# Designing a minibinder against an Ogataea GSKIP domain protein

The target was a GSKIP domain-containing protein from Ogataea, possibly just one domain of it.

Target sequence: MDQYYELQQVTREYDEGSFFSKIEVDKNELQIDLTTLECEHYIVKVCENGWYTNTSTQYFPTFESLANHISPRFQQQWLIRVNEKLHAI

Starting binder sequence: NNHNLTPMQKIFKAESKLLKKKLKILAKRAKKRGRKKTRKDLLQAIKQVSKILKNPDATEQELVDVFQAGVRVFEAAAAQ

Backbone model:
Amino acid sequence: MDQYYELQQVTREYDEGSFFSKIEVDKNELQIDLTTLECEHYIVKVCENGWYTNTSTQYFPTFESLANHISPRFQQQWLIRVNEKLHAI
Amino acid sequence: NNHNLTPMQKIFKAESKLLKKKLKILAKRAKKRGRKKTRKDLLQAIKQVSKILKNPDATEQELVDVFQAGVRVFEAAAAQ
Repeated sequence: MDQYYELQQVTREYDEGSFFSKIEVDKNELQIDLTTLECEHYIVKVCENGWYTNTSTQYFPTFESLANHISPRFQQQWLIRVNEKLHAI
Repeated sequence: NNHNLTPMQKIFKAESKLLKKKLKILAKRAKKRGRKKTRKDLLQAIKQVSKILKNPDATEQELVDVFQAGVRVFEAAAAQ
């Protein structure tokens, strides 16, 4: 697993403003510094077991699953985007 | 059925049923286009979504996790 690559892909998919107040990769610490639209701060990492935060006691299979868990506003915006994609097919 | 499901569980179940329908469409398309790995991934995603929809004890987080994993397969297949 290339942890840095995985972290970078997330920041490319979810730009600041629409889904998060801030999302930035720290290459030296191999983490995402995340501020939700609810203004809550998280450190996000990924390993072979999945995605996790500094406050989580569990692993999530995807970044989106983690983000849905910690941010109701992310969940709302994400469901709108996914529903649009599903209806395009 | 007000004692079994939260509003969010209802939403994710409905979205998962729609996702399953769309994964099946893409599985047929992948077969026609000879994309064997893509079809295999789609069939596995359909299996996992079907399984969670049949589980009356699935938590909201379990529904979200399976749904998002299926959406990733959907997005990859739709791009081909």

All structures and effects on binding described here were computed, and none was measured by experiment.

## Design 1: Phe67Leu, Glu75Lys, Ala78Gly

Each design was compared with the parent sequence, the best so far, which was initially the starting binder. In its third helix, Phe67 lay against target Trp78 and Val82, and Ala78 grazed target Ile89. Binder Glu75 formed a salt bridge with target Lys85 but sat near the like-charged target Glu13.

For this variant, the predicted strength of binding shrank. Leu67 no longer reached target Val82, and Gly78 made no steady contact. Lys75 paired with target Glu13 but now faced target Lys85, exchanging one repulsion for another. Reduced hydrophobic packing was a plausible cause.

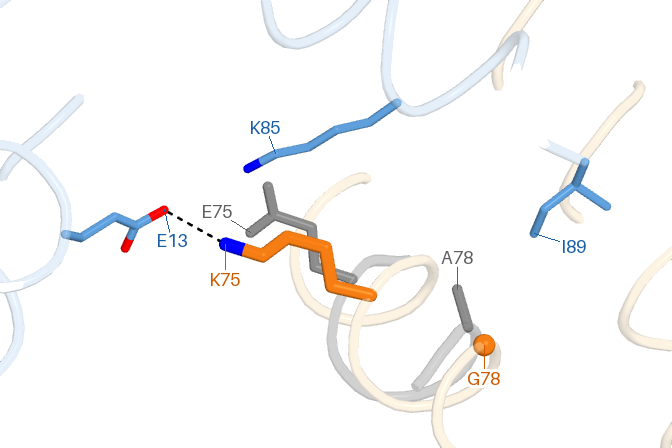
Glu75Lys and Ala78Gly near target Glu13, Lys85 and Ile89, with old side chains gray, new ones orange and target residues blue. The close-ups each come from a single predicted structure, whose polar contacts are dashed; the text goes by what most predictions agree on, which may be fewer bonds.

## Design 2: Phe12Leu, Leu18Val, Glu75Lys

In the binder's first helix, Phe12 touched target Gln75, Trp78 and Leu79, while Leu18 touched target Leu86. Glu75 was again paired with target Lys85.

With these swaps, the predicted verdict for binding was severe impairment. The binder could not be placed reliably, so its new contacts were unknown. Shrinking two hydrophobic side chains while reversing a charge may have removed too much support.

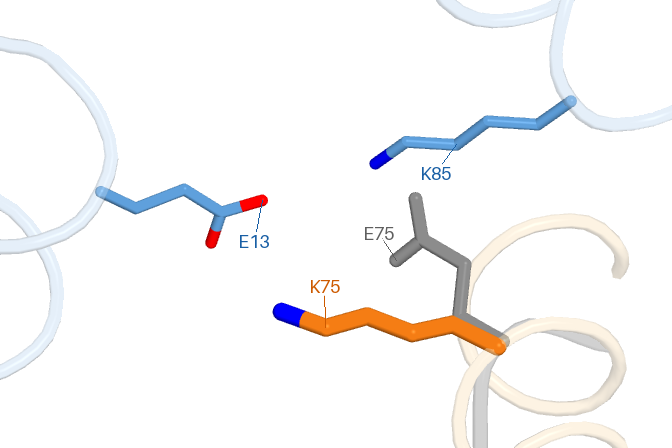
Glu75Lys near target Glu13 and Lys85, with the variant overlaid on the parent's pose.

## Design 3: Glu15Tyr, Leu18Val, Asp65Phe

Binder Glu15 hydrogen-bonded to target Asn83, and Leu18 rested on target Leu86. Binder Asp65 touched target Pro61 and hydrogen-bonded to target Ser65.

Binding was predicted to be comparable, and the parent sequence stayed. Tyr15 lay against target Leu79 and Asn83, Val18 only brushed target Leu86 and His87, and Phe65 kept the proline contact. New packing may have offset the lost hydrogen bonds.

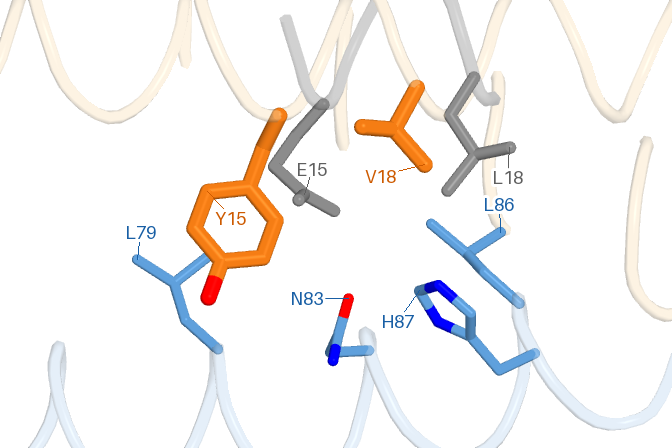
Glu15Tyr and Leu18Val beside target Leu79, Asn83, Leu86 and His87.

## Design 4: Glu15Ala, Ile25Gln, Glu75Asp

Binder Glu15 bonded to target Asn83, Ile25 skimmed target Ile89, and Glu75 paired with target Lys85.

The computed strength of binding fell. Asp75 kept the salt bridge and Gln25 remained marginal, but Ala15 had no lasting partner. Binder Lys22 and Leu26 also lost target Ile89, suggesting that the first helix was less well supported.

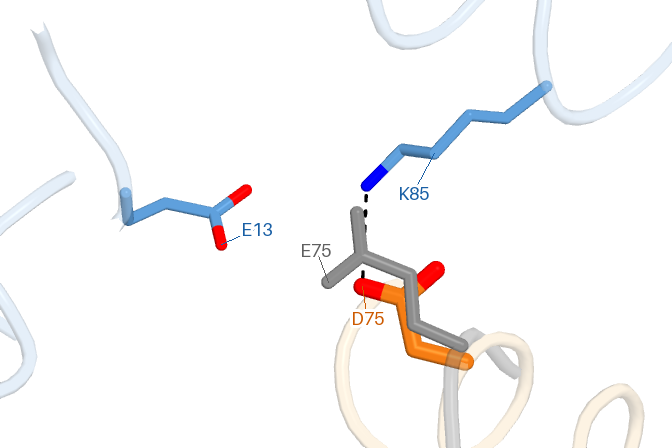
Glu75Asp near target Glu13 and Lys85.

## Design 5: Glu60Asp, Asp65Lys, Glu75Thr

All three swaps lay in the binder's third helix. Glu60 grazed target Gln75, Asp65 met target Pro61 and Ser65, and Glu75 sat between target Glu13 and Lys85.

The predicted verdict was improvement, and this became the parent sequence. Asp60 had no steady contact, Lys65 stayed against target Pro61, and Thr75 only brushed target Lys85. A neutral threonine gave up the salt bridge but also escaped the repulsion from target Glu13. The contacts did not reveal which swap helped.

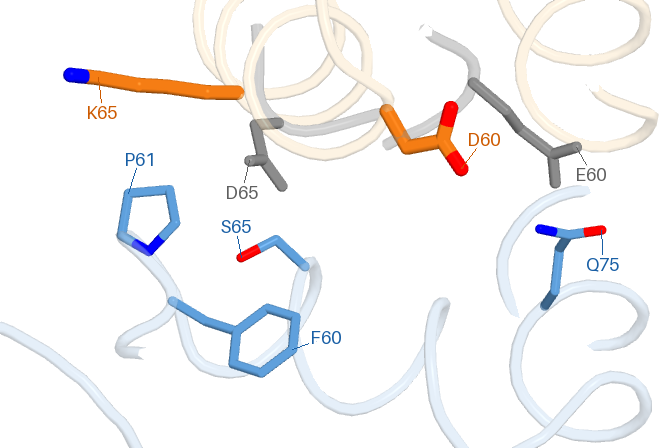
Asp65Lys and Glu60Asp with target Phe60, Pro61, Ser65 and Gln75.

## Design 6: Glu15Trp, Lys22Gln, Phe74Glu

Binder Glu15 now touched target Leu79 as well as Asn83, and Lys22 touched target Leu86. Binder Phe74 covered target Lys85, Leu86 and Ile89.

Binding was expected to be far poorer, and no dependable arrangement of the complex emerged. Glu74 would have put a charge on a largely hydrophobic patch, where shedding water is costly. The bulk of Trp15 might also have interfered.

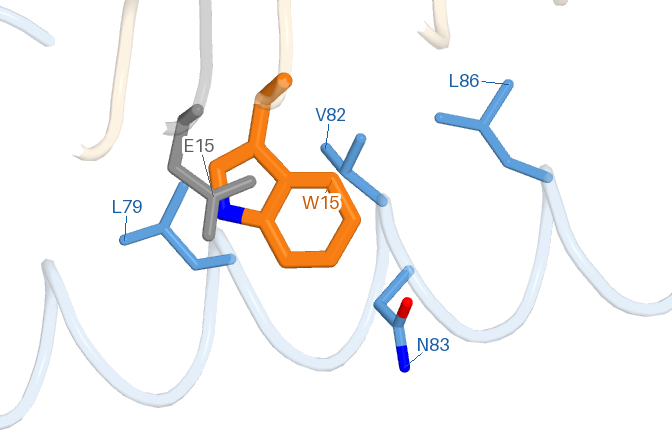
Glu15Trp with target Leu79, Val82, Asn83 and Leu86.

## Design 7: Glu15Met, Val64Asn, Gln68Ser

Binder Glu15 contacted target Leu79 and Asn83, and Val64 rested on target Ser65. Binder Gln68 hydrogen-bonded to target Thr62 and Glu64 and lay against target Trp78.

For this variant, the predicted strength of binding grew, and all three swaps were carried forward. Met15 spread across target Leu79, Val82 and Asn83. Asn64 hydrogen-bonded to target Asn68 and the backbone of target Ser65. Ser68 bonded to target Thr62 and fitted against target Ser65 and Trp78. A flexible nonpolar chain on hydrophobic surface and an amide among polar partners were both plausible contributors.

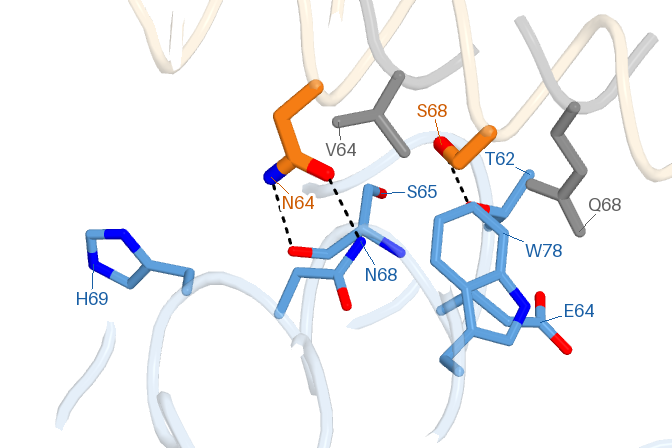
Gln68Ser and Val64Asn among target Thr62, Glu64, Ser65, Asn68, His69 and Trp78.

## Design 8: Met15Lys, Leu26Ile, Phe74Val

Binder Met15 covered target Leu79, Val82 and Asn83, Leu26 touched target Ile89, and Phe74 spanned target Lys85, Leu86 and Ile89.

The computed verdict was severe impairment. Lys15 hydrogen-bonded to target Asn83 but lost the methionine's packing. Ile26 kept target Ile89, which was also all that Val74 reached. The new hydrogen bond apparently could not repay the loss of hydrophobic cover at two sites.

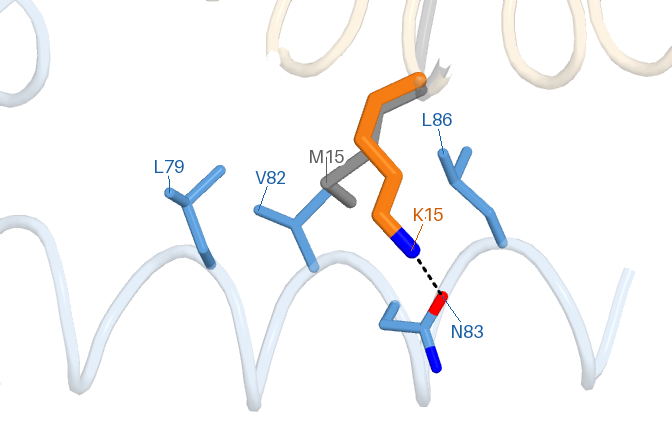
Met15Lys beside target Leu79, Val82, Asn83 and Leu86.

## Design 9: Phe12Tyr, Asp60Glu

By now, binder Phe12 made only glancing contact with target Gln75 and Leu79, and Asp60 had no steady partner.

Binding was predicted to be better, and this became the parent sequence. Tyr12 hydrogen-bonded to target Gln75, while the restored Glu60 merely grazed that residue. The hydroxyl probably gave a loosely engaged ring a polar partner, although neither swap was tried alone.

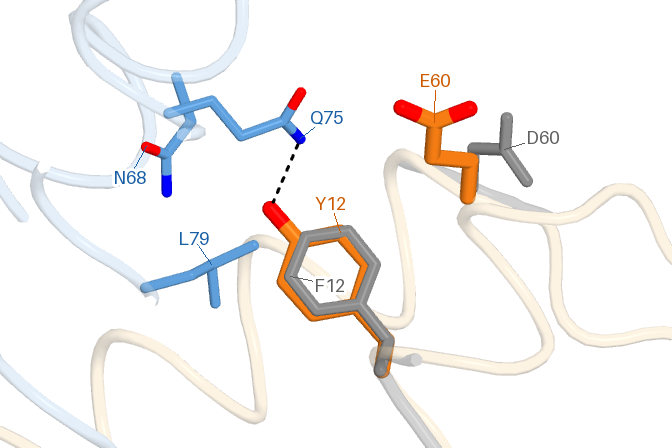
Phe12Tyr and Asp60Glu near target Asn68, Gln75 and Leu79.

## Design 10: Lys22Met, Phe74Leu

Binder Lys22 lay along target Leu86 and Ile89, which Phe74 also covered, together with target Lys85.

The modelled strength of binding declined. Met22 kept the lysine's contacts, but Leu74 only skimmed target Leu86, and binder Leu26 lost target Ile89. This suggested that position 74 needed the reach of a ring as well as hydrophobicity.

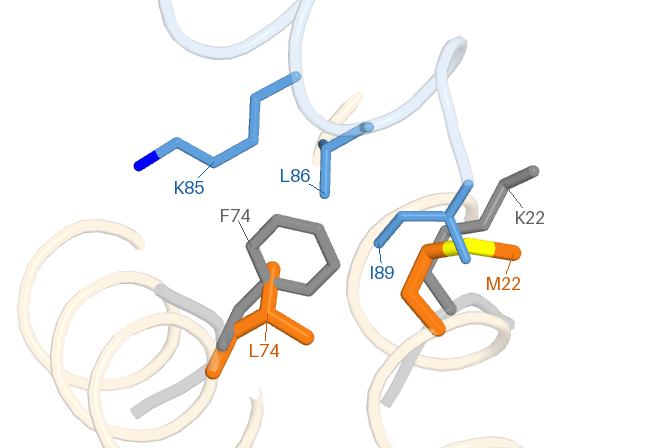
Phe74Leu and Lys22Met with target Lys85, Leu86 and Ile89.

## Design 11: Met15Leu, Lys65Asp, Ser68Ala

Binder Met15 covered target Leu79, Val82 and Asn83. Binder Lys65 hydrogen-bonded to target Gln58 and lay on target Phe60 and Pro61, while Ser68 touched target Ser65 and Trp78.

The predicted verdict was essentially no change, so the parent sequence stayed. Leu15 made only light contacts, Asp65 touched target Pro61 and bonded to target Ser65, and Ala68 kept the serine's packing. Position 65 seemed to accept either charge, and position 68 did not appear to need a hydroxyl.

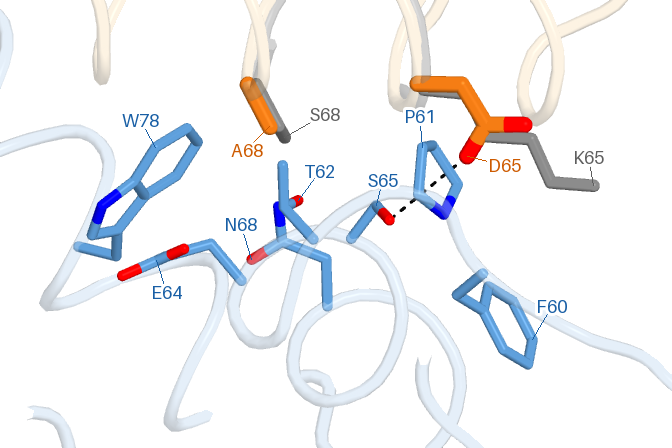
Ser68Ala and Lys65Asp with target Phe60, Pro61, Thr62, Ser65 and Trp78.

## Design 12: Met8Val, Ser68Leu, Val71Met

Binder Met8 rested on target Gln75. Binder Ser68 and Val71 both touched target Trp78, with Ser68 also meeting target Ser65 and Val71 meeting target Val82.

Binding was expected to be much poorer. Val8 scarcely reached target Gln75. Leu68 pressed against target Thr62, Glu64 and Trp78, and Met71 shifted to target Val82, Lys85 and Leu86. In the first helix, Tyr12 lost its bond to target Gln75, and Met15 lost target Val82 and Asn83. The added bulk may have pushed the binder out of position.

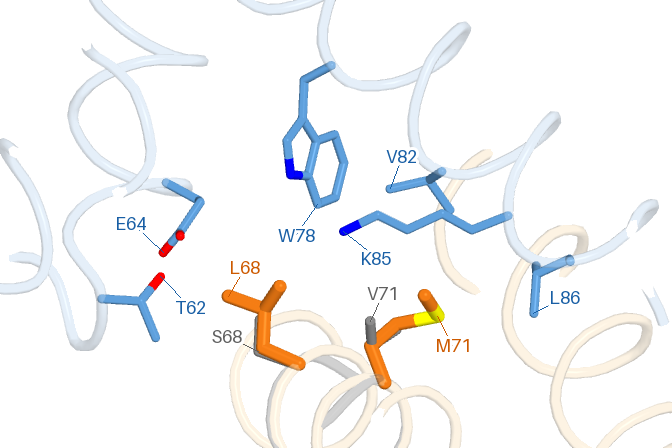
Ser68Leu and Val71Met near target Thr62, Glu64, Trp78, Val82, Lys85 and Leu86, with the parent overlaid on the new pose.

## Design 13: Met8Lys, Leu18Arg, Asn64Leu

Binder Met8 touched target Gln75, Leu18 touched target Leu86, and Asn64 hydrogen-bonded to target Ser65 and Asn68.

The predicted strength of binding dropped sharply. Lys8 only grazed target Gln75, while Arg18 kept target Leu86 and bonded to target Asn83. Leu64 lay against target Asn68 and Trp78 but could not make the amide's hydrogen bonds, which was one likely cost.

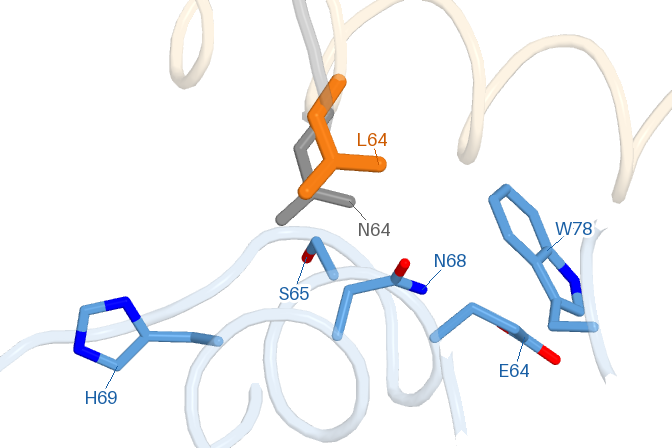
Asn64Leu among target Glu64, Ser65, Asn68, His69 and Trp78.

## Design 14: Met8Lys, Met15Leu, Asn64Leu

Binder Met8 lay on target Gln75, Met15 covered target Leu79, Val82 and Asn83, and Asn64 bonded to target Ser65 and Asn68.

The computed verdict was severe impairment. Lys8 hydrogen-bonded to target Gln75, Leu15 touched the target only lightly, and Leu64 again offered packing without hydrogen bonds. Because Met15Leu had been tolerated in design 11, the other two swaps were the likelier causes.

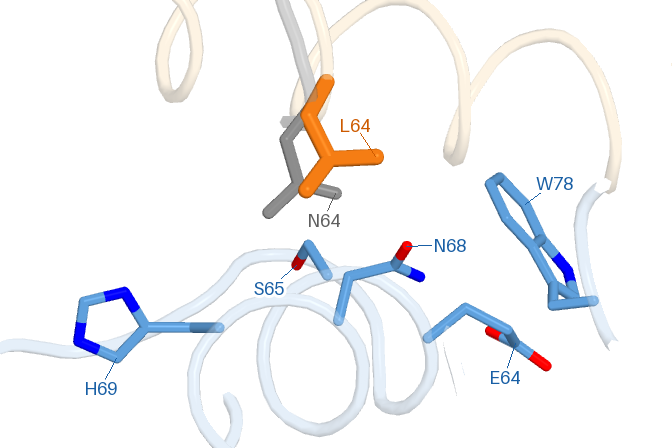
Asn64Leu beside target Glu64, Ser65, Asn68, His69 and Trp78.

## Design 15: Phe67Glu, Ala69Leu

Binder Phe67 sat against target Trp78 and Val82, and Ala69 brushed target Thr62.

Binding was predicted to be far poorer, and the binder's placement was too uncertain to assign contacts. A carboxylate facing tryptophan and valine was the likeliest problem, though crowding by Leu69 could not be excluded.

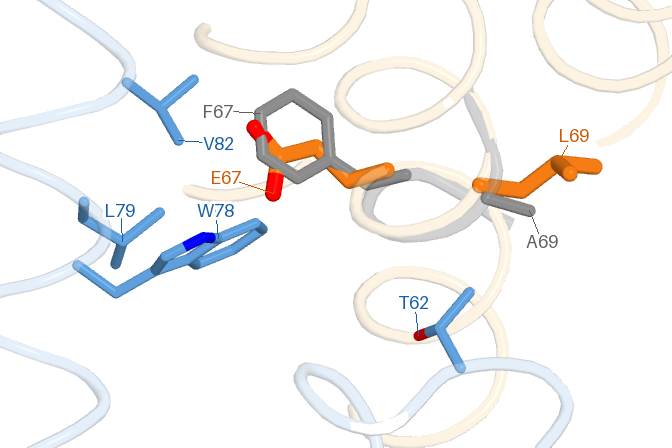
Phe67Glu and Ala69Leu near target Thr62, Trp78, Leu79 and Val82, with the variant overlaid on the parent's pose.

## Design 16: Met8Lys, Asn64Leu, Ser68Ala

Binder Met8 touched target Gln75, Asn64 bonded to target Ser65 and Asn68, and Ser68 met target Ser65 and Trp78.

The modelled strength of binding fell steeply. Lys8 bonded to target Gln75, Ala68 kept only target Trp78, and Leu64 again lacked hydrogen bonds. Losing those bonds was a consistent explanation, but Asn64Leu always came with Met8Lys, so their effects could not be separated.

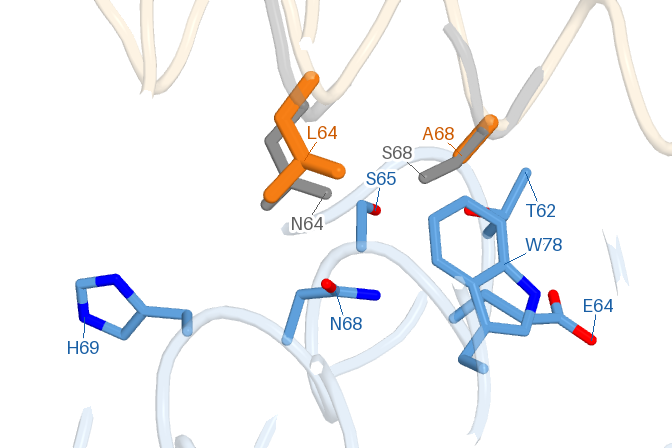
Asn64Leu and Ser68Ala with target Thr62, Glu64, Ser65, Asn68, His69 and Trp78.

## Design 17: Lys13Tyr, Ser68Thr, Thr75Glu

Binder Lys13 had no steady target contact, Ser68 touched target Ser65 and Trp78, and Thr75 grazed target Lys85.

The predicted verdict was little or no change, and the parent sequence stayed. Tyr13 remained unengaged, while Thr68 bonded to target Thr62 and fitted against target Glu64, Ser65 and Trp78. Glu75 regained both its salt bridge with target Lys85 and its proximity to target Glu13, effects that may have cancelled.

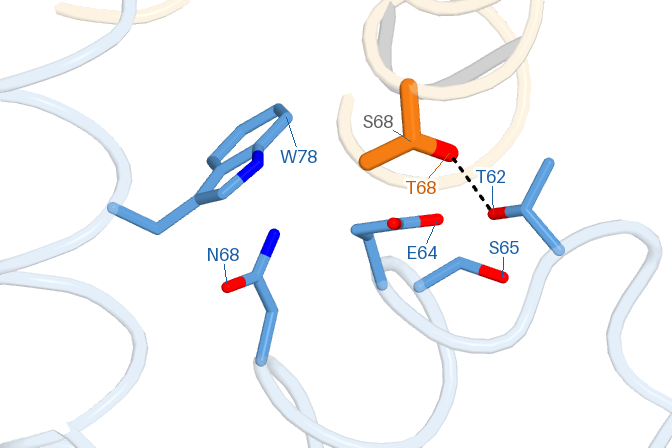
Ser68Thr among target Thr62, Glu64, Ser65, Asn68 and Trp78.

## The resulting binder

Design 9 was the best overall, with a confidently modelled interface and far better predicted binding than the start. It carried Phe12Tyr, Glu15Met, Val64Asn, Asp65Lys, Gln68Ser and Glu75Thr.

Final binder sequence: NNHNLTPMQKIYKAMSKLLKKKLKILAKRAKKRGRKKTRKDLLQAIKQVSKILKNPDATEQELNKVFSAGVRVFTAAAAQ

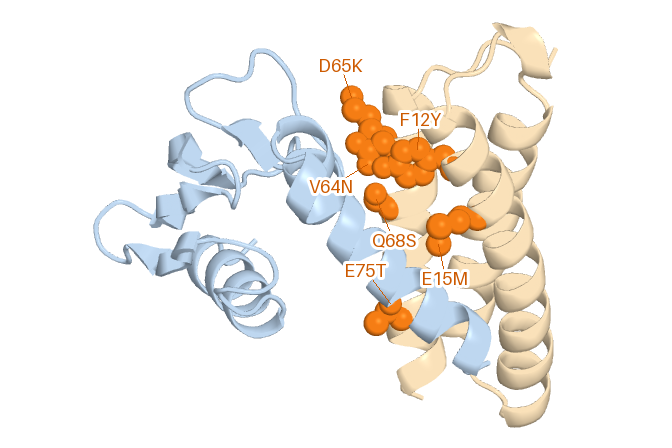
The final complex, with the target pale blue, the binder pale orange and side chains that differ from the start as orange spheres.

## What this target wants from a binder

The predictions favored hydrophobic cover along the target helix from Trp78 to Leu86 and on to Ile89. Binder Phe67 and Val71 served target Trp78 and Val82, and Phe74 covered target Lys85, Leu86 and Ile89. From the first helix, Met15 spanned target Leu79, Val82 and Asn83, while Leu18, Leu19, Lys22 and Leu26 lined the far end of the patch.

At the polar sites, the predictions favored binder Asn64 bonding to target Ser65 and Asn68, and Tyr12, alongside Met8, meeting target Gln75. Position 68 accepted serine, alanine or threonine. Binder Arg72, never swapped, formed salt bridges with target Glu13 and Glu64. Position 65 was permissive, and position 75 accepted threonine or glutamate.

The predictions argued against smaller or charged replacements for binder Phe67 and Phe74, and against alanine, lysine or tryptophan at position 15. They also disfavored lysine at 75, Leu68 with Met71, and Lys8 with Leu64. Because swaps always came in groups, each of these preferences remained an inference.